# Substitutions in a nanobody against non-histone chromosomal protein 6

The surface covered in this study was a mostly helical face of non-histone chromosomal protein 6, a small DNA-binding protein from fungi. It combined a stretch rich in glutamates with an exposed proline and tyrosine and a few basic side chains. The binder was a nanobody (VHH) of 114 residues. Nothing was measured in the laboratory: all structures and binding effects were computed predictions.

Target sequence: MPKAAAKSKTTGKVEKRRAKKDPNAPKRGLSAYMFFANEQRENVREENPGVSFGQVGKILGERWKALSDKQRAPYEAKAAADKKRYEDEKQAYNAEADEEESS

Starting nanobody: QVQLVESGGGLVQAEGSLRLSCLVSGDISGIDSMGWYRQAPGKQREFVARITRFGIISYADSVRGRFTISKDNSKKTLYLQMGSLQPEDTAVYYCRLKLNLDYWGQGTQVTVSS

Predicted complex (target, then binder):
């Protein structure tokens, strides 16, 4: 009689392999902190000549935590837009893979 | 074409004040930040003050509490109000505008006598 042999493997395996090997797979979005840090890193280095790479990172983290909600809002908006970009690209990428599979 | 013209420098006695101006001409759409830098004779150019397009202001430790950066968008002018001036503030002061390229003014001399 019928056995649910279709339960042996899930679609997760296919997605994992495709994403791993496809250079056209969508890149994950940047966080709000990463947008802030990328923008401010040169400024921190100029303000603190001779400070180590690790110390620059610590200063950036401290400044991020000290921002008001108003000051953080532009970076959160960039991160939200980038997350939507990633989700849209991921959905289109997966839809293309599903179409290729069914044909 | 972006051009920056500083003015307001000169000779002043210690504890005095000066206000520097940087008049910006050209298209500055997409500006990242505007700032002031200075270079004393025989020294490397150093950061003084910056204001970003989001209004985040930073100062070098050596000038914090004495200098104030501001801008007037309608006049396309960046200001540096310098108070409690000391001989060690003597330098050529440069306006910098970060956009798609770095733009620098010609500099204005500030000399503080004791």
């Amino acid at each position: 009689m019928p056995k649910a042999a279709a339960k042996s493997k899930t679609t997760g395996k296919v997605e994992k392999r495709r994403a791993k090997k496809d250079p056209n797979a969508p890149k994950r979005g940047l966080s709000a902190y990463m947008f802030f840090a990328n923008e401010q890193r040169e400024n921190v280095r100029e303000e603190n000549p001779g400070v180590s790479f690790g110390q620059v990172g610590k200063i950036l983290g401290e400044r991020w935590k000290a921002l008001s909600d108003k000051q953080r809002a532009p970076y959160e908006a960039k991160a939200a837009a980038d997350k939507k970009r990633y989700e849209d690209e991921k959905q289109a990428y997966n839809a293309e893979a599903d179409e290729e599979e069914s044909s | 074409q972006v051009q920056l013209v500083e003015s307001g420098g000169g000779l002043v006695q210690a504890e005095g004040s000066l206000r520097l101006s940087c008049l910006v001409s050209g298209d500055i759409s997409g500006i990242d930040s505007m700032g002031w830098y200075r270079q004393a004779p025989g020294k490397q150019r150093e950061f003084v003050a910056r204001i970003t397009r989001f209004g985040i202001i930073s100062y070098a430790d050596s000038v914090r509490g004495r200098f104030t950066i501001s801008k007037d968008n309608s006049k396309k002018t960046l200001y540096l109000q310098m108070g409690s001036l000391q001989p060690e503030d003597t330098a050529v002061y440069y306006c910098r505008l970060k956009l798609n390229l770095d733009y620098w003014g010609q500099g204005t001399q500030v000399t503080v006598s004791s």

Residues are numbered sequentially along each chain, rather than by an antibody convention. On the target, the site comprised Phe36, Glu39, Gln40, Asn43, Glu46, Glu47, Arg63, Gln71, Pro74, Tyr75 and Lys78 in helices, and Leu67 in a loop. Each variant added one nanobody substitution to the baseline, meaning the best design so far, and was compared with it.

## R53K

The takeaway for R53K was that predicted binding improved. The starting nanobody, with Arg53 in CDR2, could not be placed reliably on the target, so there were no earlier contacts to compare. In the variant, Lys53 lay near the target's Lys78. Neighboring positive charges would ordinarily repel, so this contact did not explain the gain. R53K was carried forward as the new baseline.

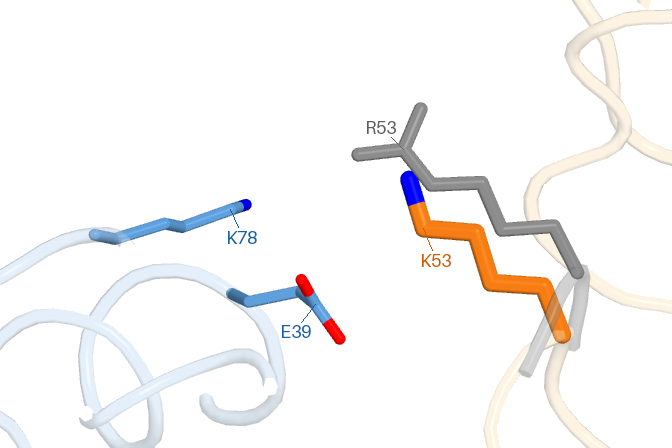
The R53K substitution with target residues Glu39 and Lys78, showing the old side chain in gray, the new one in orange and the target's residues in blue. Throughout, dashed lines are the polar contacts of just the one model drawn; the discussion ignores those that don't recur across predictions.

## F54Y

Relative to the baseline, F54Y was predicted to bind better. Phe54 in CDR2 had rested against the target's Pro74 and Tyr75, and Tyr54 did the same. Aromatic rings suit such a patch because they offer a flat face to proline and to other rings. The added hydroxyl may have suited a partly exposed location, although no new contact accounted for the improvement. F54Y joined R53K in the baseline.

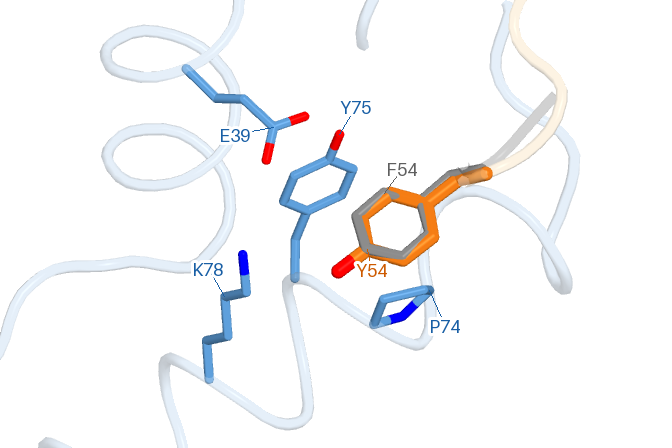
Close-up of F54Y with the target's Glu39, Pro74, Tyr75 and Lys78.

## S58K

When the binder took on S58K, its predicted engagement with the target was severely impaired. Ser58 in CDR2 had formed a hydrogen bond with the target's Glu47, whereas the lysine variant had no dependable binding arrangement. A lysine might seem a natural partner for glutamate, but it is much longer than serine, and the target's positively charged Arg63 was also nearby. Size, charge or both may have been responsible. Ser58 was kept.

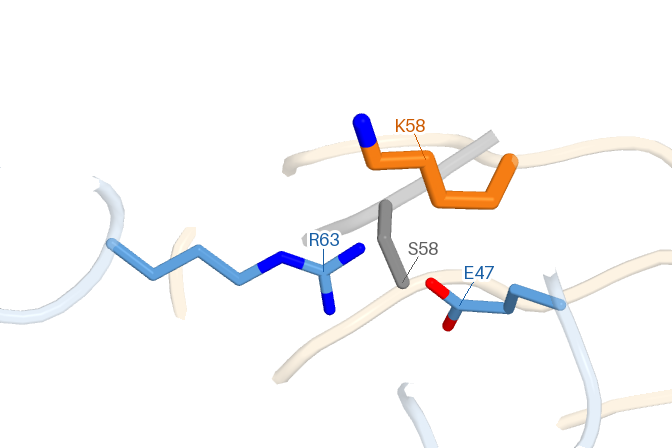
Close-up of S58K with the target's Glu47 and Arg63.

## K98T

Compared with the baseline, K98T was predicted to leave affinity about the same. Lys98 in CDR3 had made a salt bridge with the target's Glu42, while Thr98 found no lasting partner. Exposed salt bridges often contribute little, because water solvates the separated charges well, and that may have applied here. With no clear gain, the baseline retained Lys98.

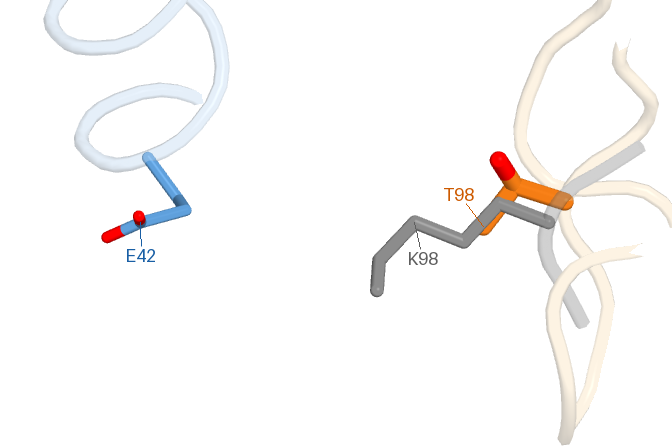
Close-up of K98T with the target's Glu42.

## I56K

For I56K, the computed result was weaker binding. Ile56 in CDR2 had made a hydrophobic contact with the target's Leu67. Lys56 instead lay against the target's Arg63, bringing like charges together.

The rest of the interface shifted too. The nanobody's Phe47 gained contact with the target's Glu46, and its Tyr54 with Gln71. However, its Arg50 no longer rested against Glu47, and its Gly55 lost a backbone hydrogen bond to Gln71. Exchanging a nonpolar match for a repulsive pairing plausibly unsettled the loop, and Ile56 stayed.

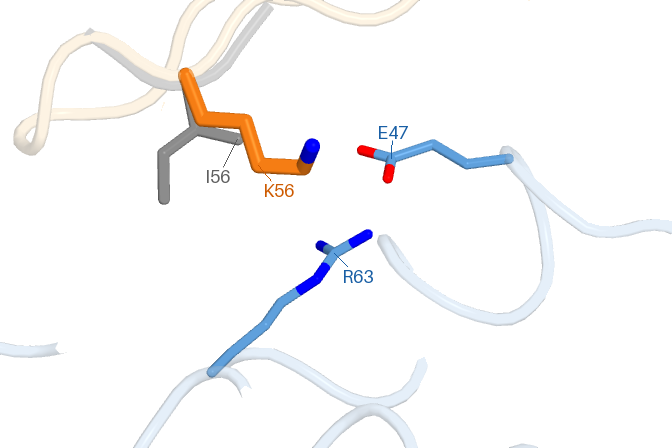
Close-up of I56K with the target's Glu47 and Arg63, with the old binder laid onto the new pose.

## S58R

Against the baseline, S58R was expected to bind worse. The hydrogen bond from Ser58 to the target's Glu47 gave way to an arginine pressed against the target's like-charged Arg63. Nearby, the nanobody's Gly55 lost its backbone hydrogen bond to Gln71, and its Ile56 lost contact with Leu67. Together with S58K, this suggested that a long, positive side chain fitted poorly between Glu47 and Arg63. Serine remained in place.

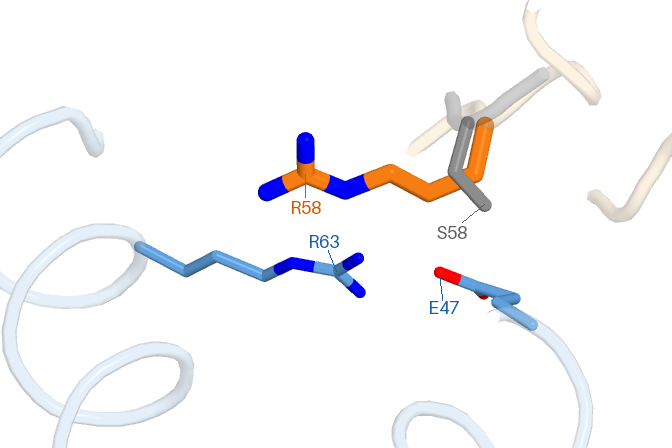
Close-up of S58R with the target's Glu47 and Arg63.

## R50T

With R50T, the binder's modelled engagement with the target was impaired. Arg50 in CDR2 had lain against the target's Asn43 and Glu47 and formed salt bridges with Glu46 and Glu47. The short, neutral Thr50 offered only a hydrogen bond to Glu47.

Elsewhere, the nanobody's Ser58 switched its hydrogen bond from Glu47 to Arg63, and its Lys98 gained a salt bridge with Glu46, while framework residue Tyr37 lost its hydrogen bond to Glu46. The new pairings apparently did not make up for the arginine, which was retained.

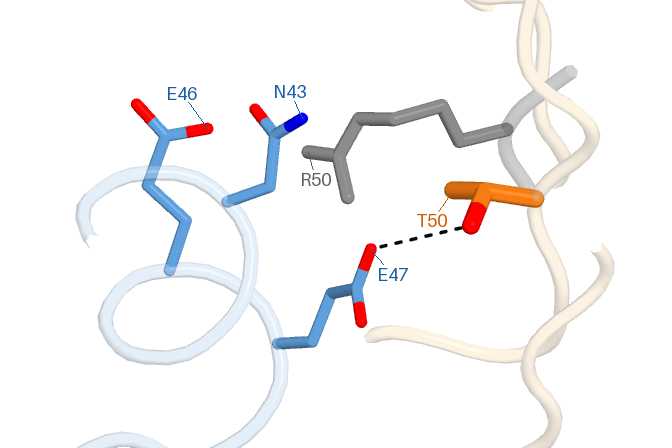
Close-up of R50T with the target's Asn43, Glu46 and Glu47.

## R50G

R50G was predicted to reduce affinity sharply from the baseline. Glycine removed the whole side chain that had reached the target's Asn43, Glu46 and Glu47, and the position of the nanobody on the target became uncertain. The loss of both charge pairing and surface contact was a likely cause, and added backbone flexibility may have contributed. The variant was set aside.

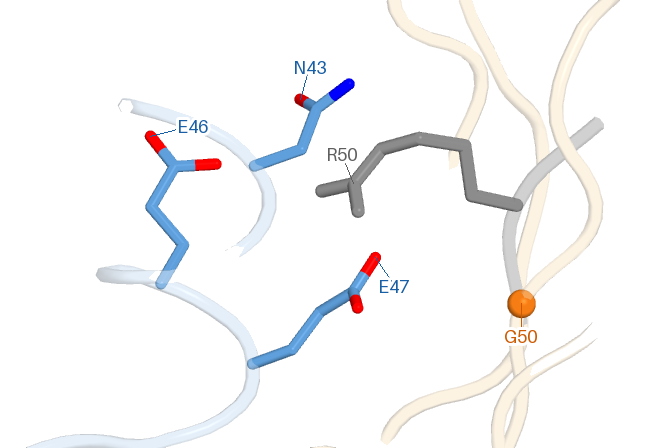
Close-up of R50G with the target's Asn43, Glu46 and Glu47.

## R50K

The takeaway for R50K was that predicted binding deteriorated greatly. Lysine preserved the charge with which Arg50 had engaged the target's Glu46 and Glu47, yet no well-defined complex emerged. Arginine ends in a broad, flat guanidinium group that can donate hydrogen bonds in several directions, whereas lysine ends in a compact amine. All three replacements were consistent with a need for that geometry, though the contacts did not explain why lysine fared worse than threonine. Arg50 was kept.

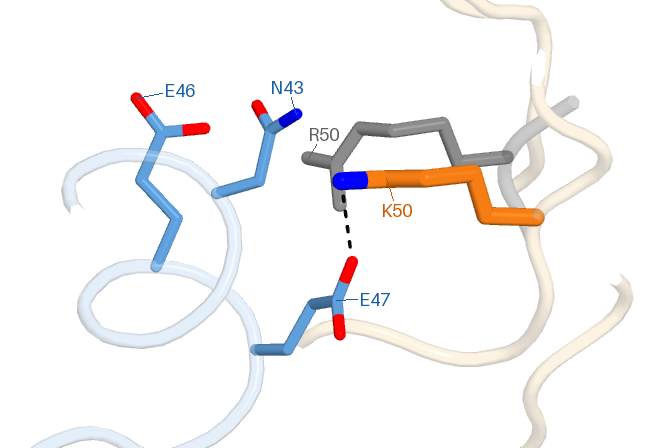
Close-up of R50K with the target's Asn43, Glu46 and Glu47.

## G55D

Relative to the baseline, G55D was predicted to bind more tightly. Gly55 in CDR2 had formed a backbone hydrogen bond with the target's Gln71, and Asp55 preserved it without adding a side-chain contact. The contacts therefore left the gain unexplained. One possibility was that aspartate, which is common in tight turns, steadied the loop. G55D entered the baseline alongside R53K and F54Y.

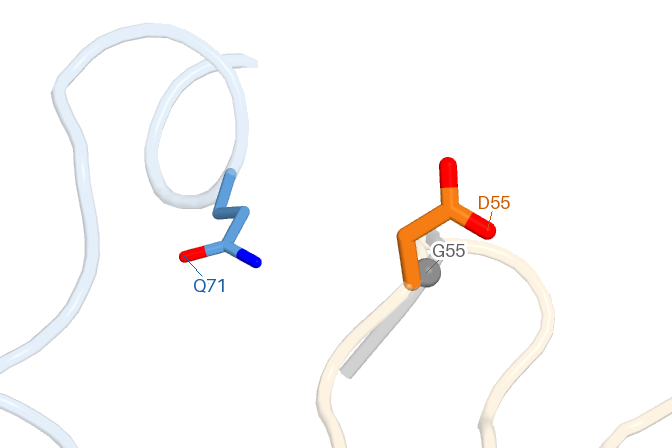
Close-up of G55D with the target's Gln71.

## Y54V

When the binder took on Y54V, its predicted engagement was greatly weakened. Tyr54 had covered the target's Pro74 and Tyr75. Val54 still touched Tyr75 and made a backbone hydrogen bond to Gln71, but no longer reached Pro74.

The nanobody's Arg50 gained a hydrogen bond to the backbone of the target's Asn43, and its Ile56 traded contact with Gln71 for Phe36. These changes suggested a shifted fit around a side chain too small to replace the ring. Tyr54 stayed.

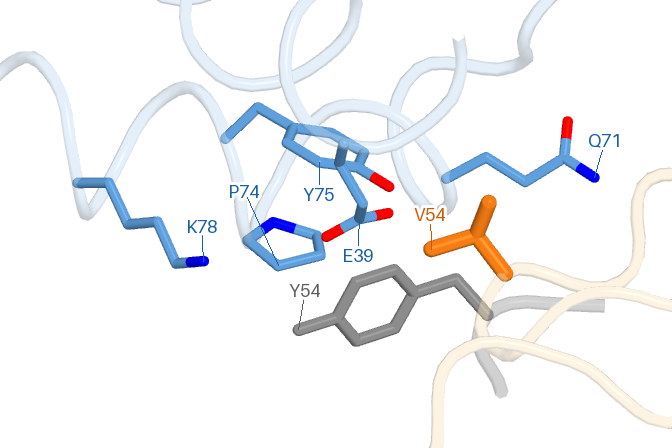
Close-up of Y54V with the target's Glu39, Gln71, Pro74, Tyr75 and Lys78.

## Y54W

Compared with the baseline, Y54W was predicted to lower affinity. Like tyrosine, Trp54 lay against the target's Pro74 and Tyr75. However, the nanobody's Ile56 lost contact with Gln71, and its Lys53 moved away from Lys78. Although that separation should have eased repulsion, the bulkier ring system may have nudged the loop out of its preferred position. Aromatic character alone seemed insufficient, and the baseline was unchanged.

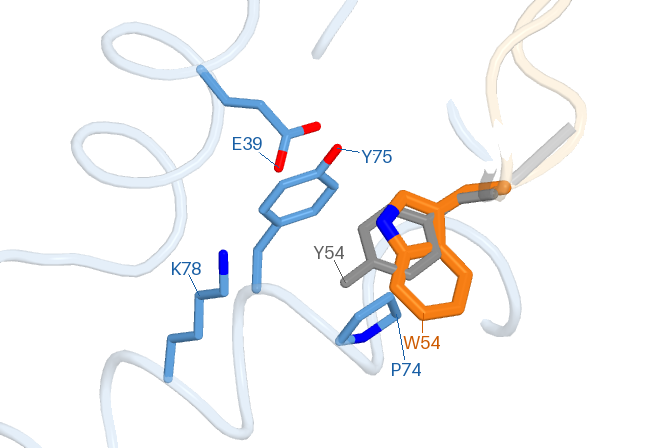
Close-up of Y54W with the target's Glu39, Pro74, Tyr75 and Lys78.

## D32Y

For D32Y, the calculations pointed to poorer binding. Asp32 in CDR1 had sat near the target's Glu39, an apparently unfavorable pairing of negative charges. Tyr32 removed that pairing but made no persistent contact of its own. The contacts did not account for the decline, which showed that relieving an apparent repulsion need not improve a design. Asp32 was retained.

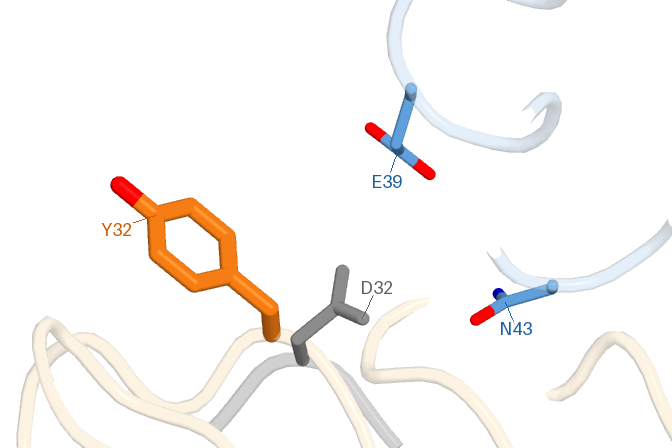
Close-up of D32Y with the target's Glu39 and Asn43.

## Y54R

Against the baseline, Y54R was expected to bind less well. Arg54 maintained the contacts that tyrosine had made with the target's Pro74 and Tyr75, but brought a positive charge close to Lys78. The nanobody's Tyr37 lost its hydrogen bond to Glu46, while its Asp32 and Lys53 moved away from the like-charged Glu39 and Lys78, respectively.

Taken together, the variants at position 54 suggested that the patch preferred an uncharged, medium-sized ring, with tyrosine the best of those tried. It remained in the baseline.

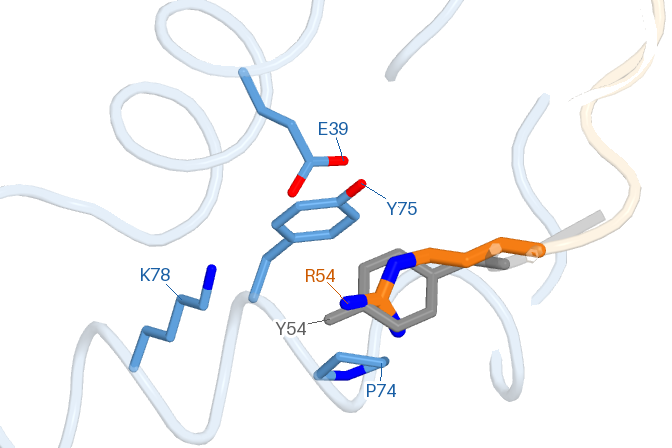
Close-up of Y54R with the target's Glu39, Pro74, Tyr75 and Lys78.

## T52Y

With T52Y, the binder's predicted engagement with the target was enhanced. Thr52 in CDR2 had only grazed the target's Gln40. The longer Tyr52 lay against Asn43 and formed a hydrogen bond with Glu47, a role well suited to a ring tipped with a hydroxyl.

Its neighbors adjusted as well. The nanobody's Lys53 gained a salt bridge with the target's Glu39, Tyr54 a backbone hydrogen bond to Gln71, and Ser58 a hydrogen bond to Arg63. Its Asp32 moved away from Glu39, and its Arg50 ceased to rest against Asn43 and Glu47. Tyrosine appeared to fill underused space and reseat the loop. T52Y was carried forward.

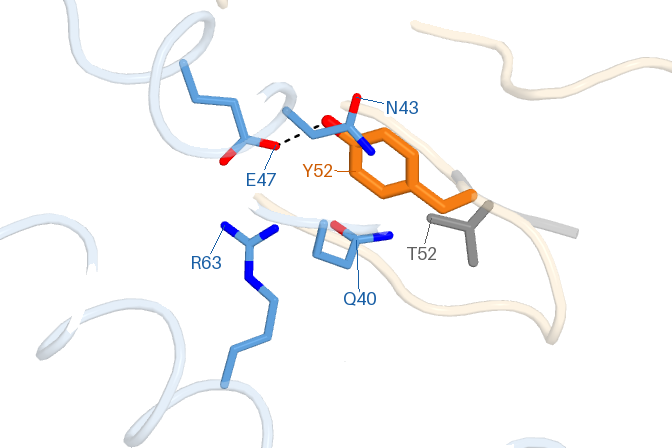
Close-up of T52Y with the target's Gln40, Asn43, Glu47 and Arg63.

## D102S

D102S was predicted to roughly preserve the affinity of the baseline. Neither Asp102 nor Ser102, in CDR3, made sustained contact with the target. The charge at this position probably lay too far from the interface to matter much, and the substitution was not adopted.

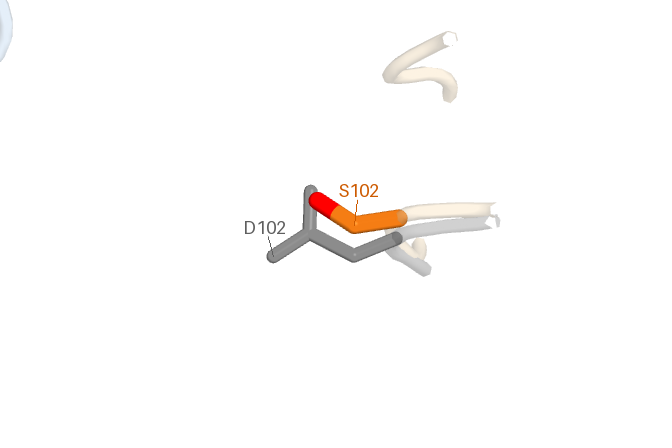
Close-up of D102S, with no target residue near enough to be drawn.

## I31V

The takeaway for I31V was that predicted binding held about steady. Ile31 in CDR1 had no regular partner on the target, and neither did Val31. Shortening a hydrophobic side chain by one carbon outside the contact surface presumably changed little. The baseline kept Ile31.

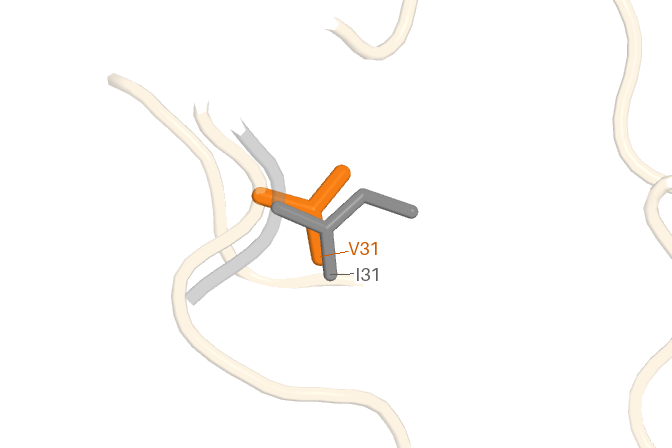
Close-up of I31V, with no target residue near enough to be drawn.

## The resulting nanobody

The best design overall was T52Y+R53K+F54Y+G55D, whose substitutions occupied consecutive positions in CDR2. It was predicted to bind far better than the starting nanobody, and its interface was modelled with confidence.

Final sequence: QVQLVESGGGLVQAEGSLRLSCLVSGDISGIDSMGWYRQAPGKQREFVARIYKYDIISYADSVRGRFTISKDNSKKTLYLQMGSLQPEDTAVYYCRLKLNLDYWGQGTQVTVSS

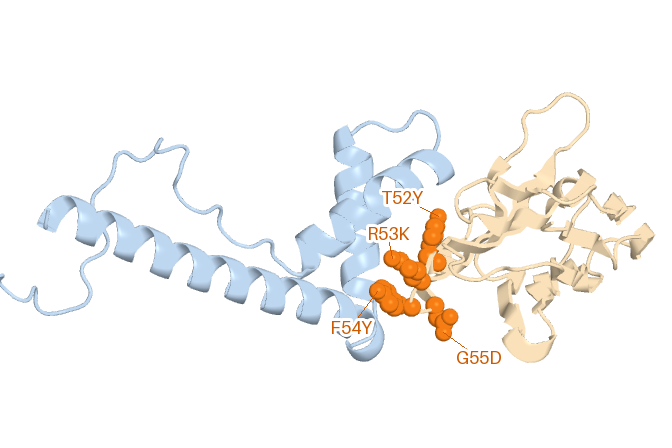
The whole final complex, with the target in pale blue, the binder in pale orange and the side chains that differ from the start as orange spheres.

## What this target wants from a binder

The predictions favored an interface carried mainly by CDR2, with positive and hydrogen-bonding groups facing the target's glutamates. The nanobody's Arg50 paired with Glu46, and even lysine could not replace it. Arg96 in CDR3 also formed a salt bridge with Glu46, while framework residues Tyr37 and Phe47 contacted Glu46 and Glu47, respectively, although these three positions were never varied. Tyrosine was favored at binder position 52, reaching Asn43 and Glu47, and lysine at 53, where it ultimately paired with Glu39.

Toward the other end of the site, the predictions favored tyrosine at binder position 54 over the target's Pro74 and Tyr75, and aspartate at 55, with the backbones of both bonding to Gln71. Nonpolar Ile56 suited Leu67 and Tyr75, and the small, polar Ser58 linked Glu47 and Arg63.

The changes to avoid, according to the models, were long positive side chains at binder positions 56 and 58 near the target's Arg63, replacement of Arg50, a smaller, bulkier or positively charged residue at 54, and tyrosine at 32. The substitutions tried at 31, 98 and 102 made little predicted difference. Overall, the predictions favored matching each side chain's shape and charge to its immediate neighbors on the target.